The target is methylated-DNA--protein-cysteine methyltransferase from Candidatus Dojkabacteria.

Target sequence: MSTASDAVFRSLRLVPKGRVVTYGQLASASGIKSARAVGRILHNNPNIETNPCHRVVFADGSLSESFAFGGFEAQYELLRSEGVFFSKNKVDLKISGYHFREVDGSPLS

Starting minibinder sequence: MSPKEAFVRFRRRAYAAVRRLERAVEEGSMSEEEIRREVRRIAREARRINGQFRLMARALISRLPERFRRALERELERPDQ

Structure prediction before any mutation:
Amino acid sequence: MSTASDAVFRSLRLVPKGRVVTYGQLASASGIKSARAVGRILHNNPNIETNPCHRVVFADGSLSESFAFGGFEAQYELLRSEGVFFSKNKVDLKISGYHFREVDGSPLS
Amino acid sequence: MSPKEAFVRFRRRAYAAVRRLERAVEEGSMSEEEIRREVRRIAREARRINGQFRLMARALISRLPERFRRALERELERPDQ
């Protein structure tokens, strides 16, 4: 597993049950240049129980048809069961969004 | 069959089964023990495979009343025999 993958999974493990982040937020928190690179790394996730990749959504809250562990329906079911709030099949990021923190505790965004 | 295809098939079958159990609970058409047996069956199938199957089984069974969740968790925690 690459250094970039390790960074992504480390940041991902901070996202609590019932909350989500976007690909862009995860990229930023992990020092990765692009959300697309993050998506590729998550697609090769070896273990969803330890690395909760289902908690990563698009910027508008939409879920991924190509989610590696069963597509849109699987991601929806996992998030629903965790208490994530949806409006019109998109995660409501105002209610269920998570914000990573800077080293000094301030929001990373 | 690939691991991804196996998971998709498991989810589809387990979802259908859980939806049937939801109706049975609402209608009173199955006994509590019959429902628990089906929950344990789904749990056994997931337990024998890997963690993503177990995570999905938990998610699906959460559609049922909480009193059935113990049957799921006890079965998931049993060692493979």
């Amino acid at each position: 597993m690459s250094t970039a993958s390790d960074a992504v999974f480390r940041s991902l493990r901070l996202v609590p049950k019932g909350r989500v982040v976007t690909y862009g937020q995860l990229a930023s928190a992990s020092g990765i240049k692009s959300a697309r690179a993050v998506g590729r790394i998550l697609h090769n996730n070896p273990n969803i129980e330890t690395n909760p990749c289902h908690r990563v959504v698009f910027a508008d809250g939409s879920l991924s048809e190509s989610f590696a562990f069963g597509g849109f329906e699987a991601q929806y079911e996992l998030l629903r069961s965790e208490g994530v709030f949806f409006s019109k099949n998109k995660v409501d990021l105002k209610i269920s969004g998570y914000h990573f923190r800077e080293v000094d505790g301030s929001p990373l965004s | 069959m690939s691991p991804k295809e196996a998971f998709v098939r498991f989810r589809r079958r387990a979802y259908a089964a859980v939806r049937r159990l939801e109706r049975a609970v609402e209608e009173g058409s199955m006994s509590e023990e019959e429902i628990r047996r089906e929950v344990r069956r789904i749990a056994r199938e997931a337990r024998r495979i890997n963690g993503q199957f177990r995570l999905m089984a938990r998610a699906l069974i959460s559609r049922l009343p909480e009193r059935f969740r113990r049957a799921l968790e006890r079965e998931l925690e049993r060692p493979d025999q």

All structures and outcomes here are a model's predictions, plausible but untested by experiment.

## Step 1: Tyr15Asn and Gly51Arg

Problem: Is predicted binding enhanced by the binder mutations Tyr15Asn and Gly51Arg?

Solution: No, it is greatly diminished. Tyr15, on binder helix 1, only grazes target Glu77, and Gly51, on helix 3, only grazes target Glu49. The variant cannot be placed reliably, and such faint contacts do not explain why. The starting design remains the running best.

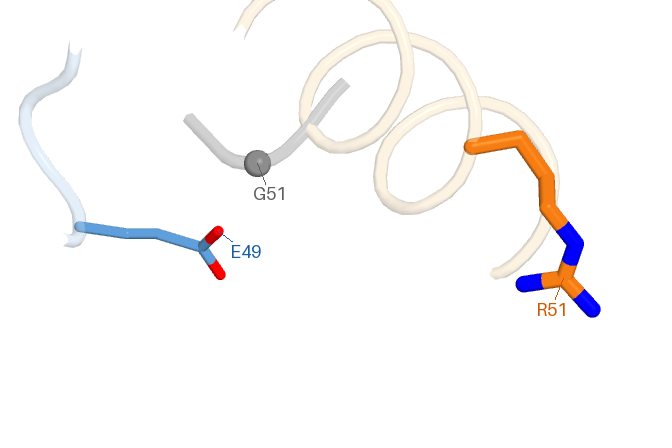
Gly51Arg overlaid on the earlier pose near target Glu49, with the old residue gray, the new one orange and target residues blue. Here and below, any dashes link polar atoms that lie close in one sampled model; only those that persist from model to model count as bonds in the text.

## Step 2: Lys4Tyr and Arg63His

Problem: Are Lys4Tyr and Arg63His together deleterious to predicted binding?

Solution: Yes, severely. Lys4, on helix 1, hydrogen-bonds to target His43. Arg63, on helix 3, forms a salt bridge with target Glu77 while resting against the like-charged target Arg80. Shorter, mostly neutral histidine is probably a poor substitute, but either mutation could be why no dependable pose emerges. Neither is kept.

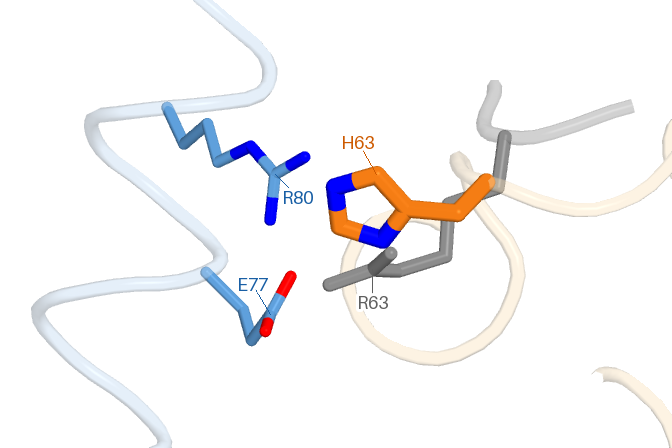
Arg63His beside target Glu77 and Arg80.

## Step 3: Phe7Leu

Problem: Is predicted binding better after Phe7Leu, or not?

Solution: Better, yes. On helix 1, Phe7 lies against target Phe69, Gly70 and Ala74, while leucine retains only Phe69. Binder Lys4 and Val8 now reach that ring too, and Lys4 bonds to the backbone of target His43. The smaller side chain may let the helix settle differently, although contacts elsewhere disappear, including binder Arg54's salt bridge to target Glu49. Leu7 joins the running best.

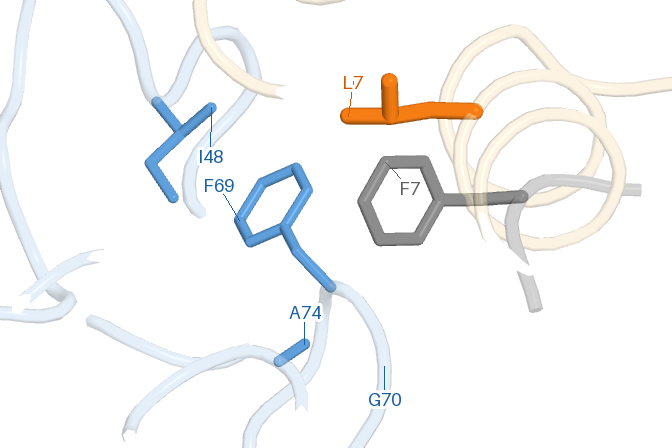
Phe7Leu among target Ile48, Phe69, Gly70 and Ala74.

## Step 4: Lys4Arg and Leu55Phe

Problem: Which direction does predicted binding move with Lys4Arg and Leu55Phe?

Solution: Sharply downward. Lys4 holds the backbone of target His43 and leans on target Ala68 and Phe69, while Leu55, on helix 3, nestles against target Ile48 and Leu78. Both replacements preserve chemical character but add bulk. With no credible pose, blame cannot be divided, and both are dropped.

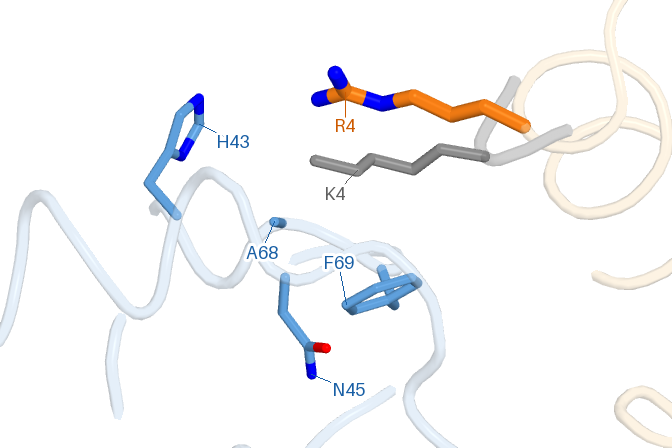
Lys4Arg overlaid on the earlier pose near target His43, Asn45, Ala68 and Phe69.

## Step 5: Leu55Phe

Problem: Does Leu55Phe alone render the binder less effective in the model?

Solution: Yes, far less effective. Leucine fits against hydrophobic target Ile48 and Leu78, but the phenylalanine variant finds no reliable placement. The ring may not fit with the present neighbors, and this could account for step 4. Leu55 stays.

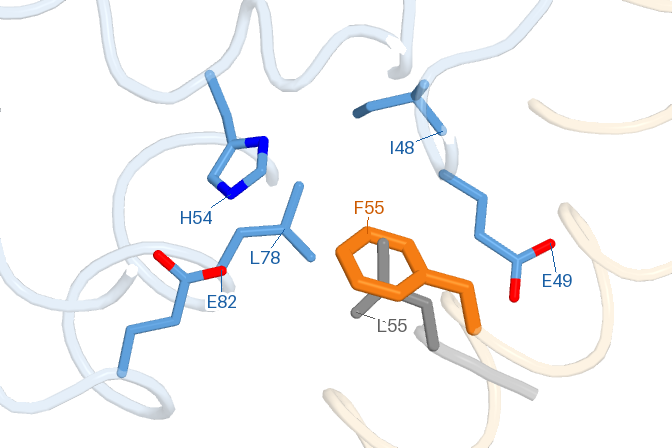
Leu55Phe near target Ile48, Glu49, His54 and Leu78.

## Step 6: Lys4Arg and Arg11Phe

Problem: Is modelled binding enhanced by Lys4Arg with Arg11Phe?

Solution: No, it falls steeply, leaving the pose uncertain. Arg11, on helix 1, lies along target Glu73 and Ala74 and pairs with target Glu77. Phenylalanine cannot form that salt bridge, though disturbing Lys4's bond to target His43 might also matter. The pair is discarded.

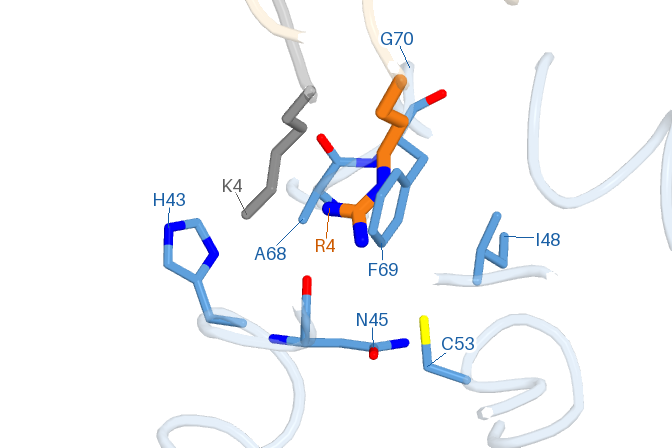
Lys4Arg overlaid on the earlier pose near target His43, Asn45 and Phe69.

## Step 7: Gln52Val and Ala59Leu

Problem: Are Gln52Val and Ala59Leu deleterious to predicted binding?

Solution: Yes, strongly. On helix 3, Gln52 rests on target Asn47 and Ile48, and Ala59 on target Leu78. Valine removes a polar amide and leucine may crowd a close fit, but without a trustworthy pose both explanations are conjecture. Neither mutation advances.

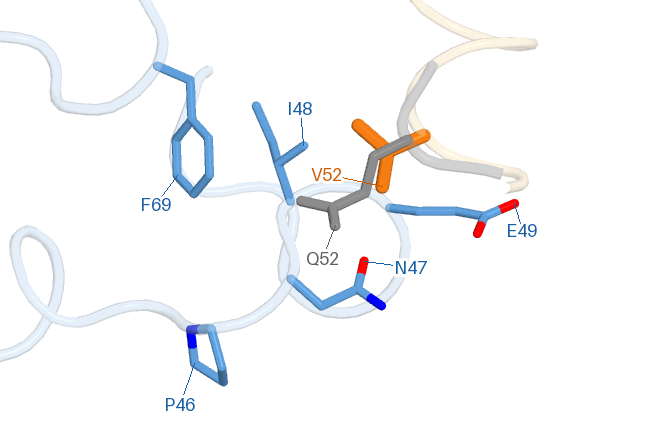
Gln52Val overlaid on the earlier pose near target Asn47 and Ile48.

## Step 8: Arg11Phe

Problem: Is predicted binding better after Arg11Phe alone, or not?

Solution: It is much worse, with no convincing pose. In this background, the ring apparently cannot make up for arginine's salt bridge to target Glu77. Step 6 therefore says little about Lys4Arg. Arg11 stays.

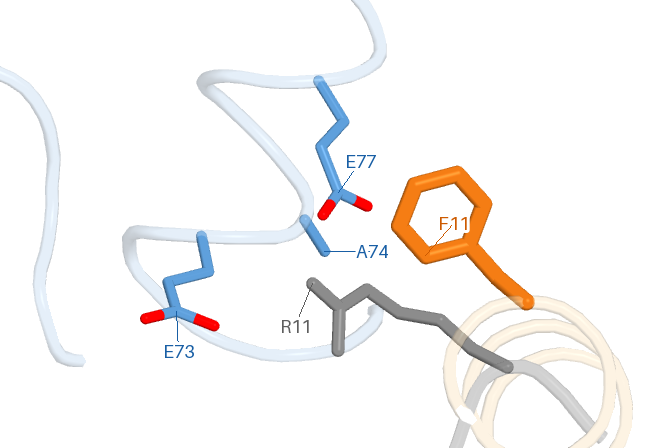
Arg11Phe overlaid on the earlier pose near target Glu73, Ala74 and Glu77.

## Step 9: Lys4Glu and Gly51Tyr

Problem: Which direction does computed binding move with Lys4Glu and Gly51Tyr?

Solution: Far downward. Glutamate cannot donate lysine's hydrogen bond to the backbone of target His43, and tyrosine adds bulk where glycine just brushes target Glu49. Either could explain the unresolved pose, and both are set aside.

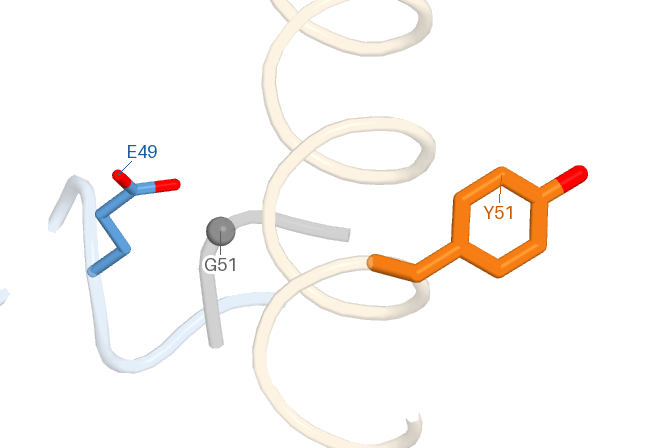
Gly51Tyr overlaid on the earlier pose near target Glu49.

## Step 10: Arg11Phe and Leu55Phe

Problem: Do Arg11Phe and Leu55Phe together render the binder less effective in the model?

Solution: No, far more effective. Phe11 gives up the salt bridge but lies across target Glu73, Ala74 and Glu77. Phe55 keeps leucine's partners, target Ile48 and Leu78, and adds target Glu49 and His54. Binder Val8 reaches target Gly70, while binder Gln52 and Ala59 gain hydrogen bonds to the target's Ile48 backbone and Arg80, respectively.

Each mutation alone was strongly unfavorable on this same design, so the gain belongs to the pair. Perhaps the rings together support a seating of the two helices that neither can sustain alone. Both enter the running best.

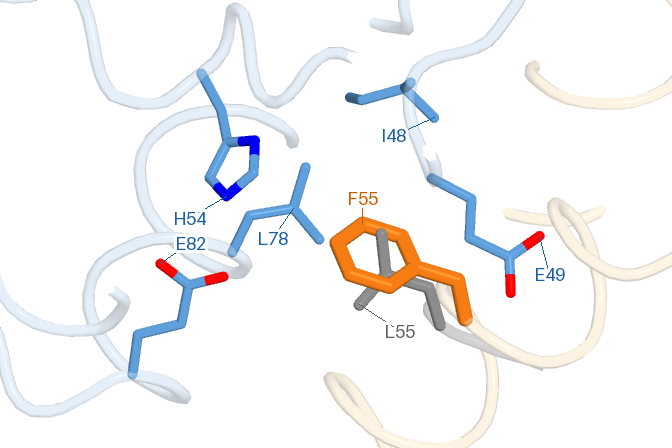
Leu55Phe against target Ile48, Glu49, His54 and Leu78.

## Step 11: Tyr15Lys

Problem: Is predicted binding enhanced by Tyr15Lys?

Solution: No, diminished. Tyr15 now hydrogen-bonds to target Glu73 and packs against both it and target Glu77. Lysine makes a salt bridge to Glu73 but packs only against Glu77. Charge pairing apparently does not repay the loss of the broad ring, so Tyr15 stays.

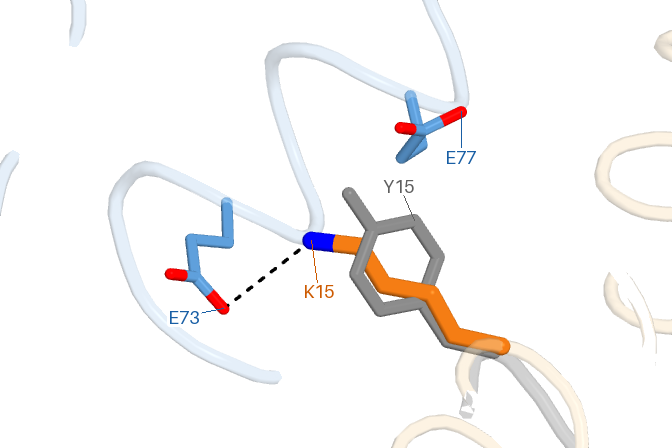
Tyr15Lys beside target Glu73 and Glu77.

## Step 12: Lys4Arg and Leu7Phe

Problem: Are Lys4Arg and Leu7Phe deleterious to modelled binding?

Solution: No, they are advantageous. Arg4 keeps lysine's contacts and adds a hydrogen bond to the backbone of target Asn45, as suits a side chain with several donors. The restored Phe7 touches target Ile48 as well as Phe69. Their shares of the gain are unknown, but the contrast with step 3 suggests that position 7's preference depends on its neighbors. Both are carried forward.

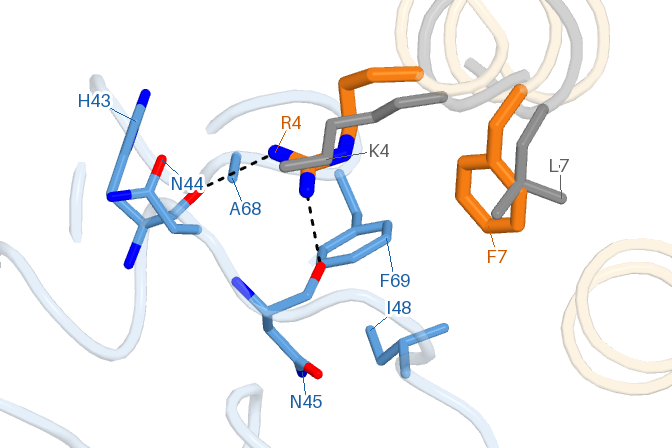
Lys4Arg and Leu7Phe near target His43, Asn45, Ile48 and Phe69.

## Step 13: Gly51Lys and Phe55Met

Problem: Is predicted binding better after Gly51Lys and Phe55Met, or not?

Solution: It is far worse, and no pose is dependable. Flexible methionine may not replace the ring's packing against target Ile48, Glu49, His54 and Leu78, while lysine fills space that glycine left open near Glu49. The effects cannot be separated, and neither mutation is kept.

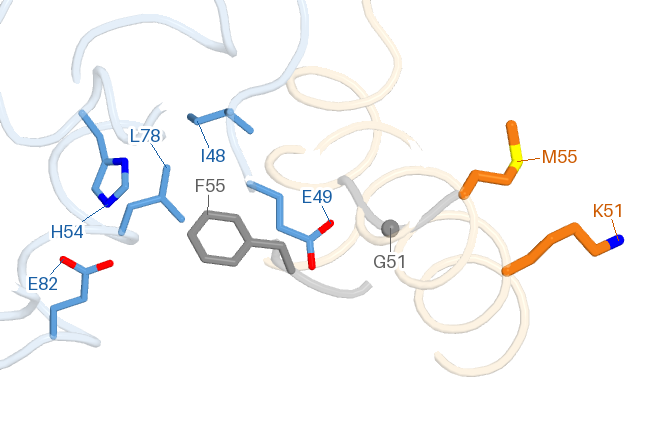
Phe55Met and Gly51Lys overlaid on the earlier pose near target Ile48, Glu49, His54 and Leu78.

## Step 14: Leu60Arg and Arg63Glu

Problem: Which direction does predicted binding move with Leu60Arg and Arg63Glu?

Solution: Steeply downward. On helix 3, Leu60 packs against target Glu77 and Arg63 pairs with its charge. Glu63 might complement target Arg80 but could repel Glu77, and Arg60 replaces a hydrophobic contact with a charge. Lacking a reliable pose, the cause stays open. Both are dropped.

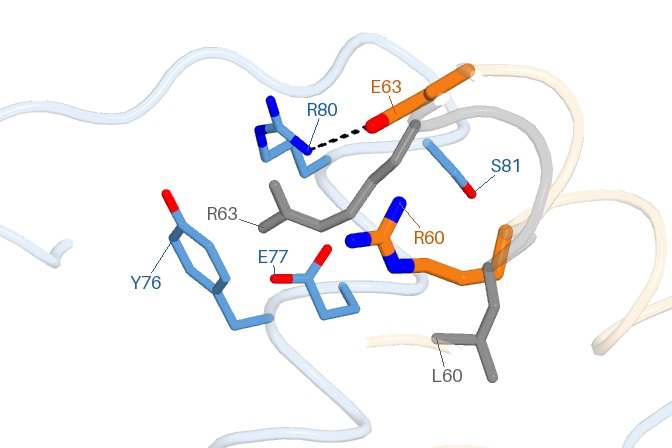
Leu60Arg and Arg63Glu near target Glu77 and Arg80.

## Step 15: Gly51Met

Problem: Does Gly51Met render the binder less effective in the model?

Solution: Yes, much less effective. Methionine, like glycine, only skims target Glu49, while binder Phe55 loses contact with target Ile48. Bulk here may disturb the neighboring packing, which would fit the results of every variant with arginine, tyrosine or lysine at this position. Gly51 stays.

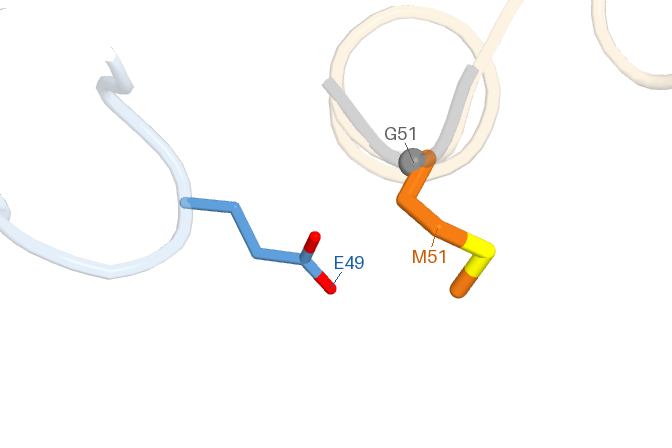
Gly51Met beside target Glu49.

## Step 16: Tyr15Lys and Met56Tyr

Problem: Is computed binding enhanced by Tyr15Lys with Met56Tyr?

Solution: No, greatly diminished. Lys15 trades packing on target Glu77 for a salt bridge to target Glu73. On helix 3, Tyr56 keeps methionine's contact with target Leu78, touches target Phe69 and bonds to its backbone. Despite further gains elsewhere, binder Arg4 and Val8 lose Phe69, and Arg4 loses its bond to target Asn45. Tyrosine may displace helix 1, but Tyr15Lys was already unfavorable alone. Neither is kept.

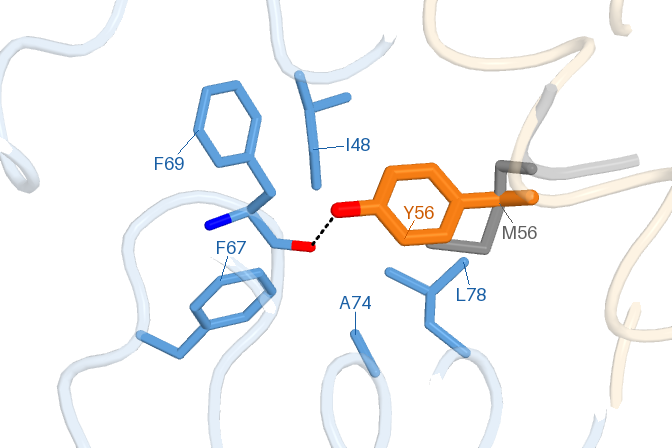
Met56Tyr among target Ile48, Phe69, Ala74 and Leu78.

## The final design

The overall best comes from step 12 and differs from the start by Lys4Arg, Arg11Phe and Leu55Phe. It is predicted to bind far better, with a confidently modelled interface.

Final sequence: MSPREAFVRFFRRAYAAVRRLERAVEEGSMSEEEIRREVRRIAREARRINGQFRFMARALISRLPERFRRALERELERPDQ

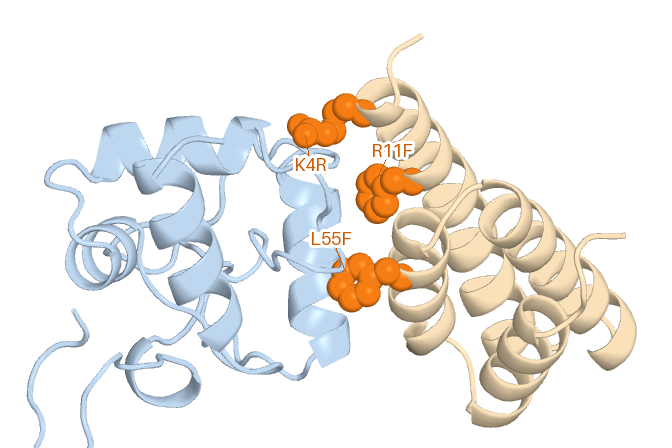
The final complex, with the target pale blue, the binder pale orange and side chains that differ from the start as orange spheres.

## What the target wants

The predictions favor aromatic packing from both binder helices, above all Phe11 and Phe55 together. Phe11 covers target Glu73, Ala74 and Glu77, and Phe55 meets target Ile48, Glu49, His54 and Leu78. Alongside them, the model favors Arg4 with Phe7, the first bonding to the backbone of target His43 and Asn45, the second joining binder Val8 on target Phe69.

Around this core, the favored design keeps binder Tyr15, Leu60 and positively charged Arg63 against target Glu77, and nonpolar Met56 and small Ala59 against target Leu78. Polar binder Gln52 and Ser62 hydrogen-bond to the target's Ile48 backbone and Arg80, respectively. Most of these positions were never tested singly.

The predictions argue against a bulky side chain at binder position 51, lysine in place of Tyr15, and introducing either Phe11 or Phe55 without the other.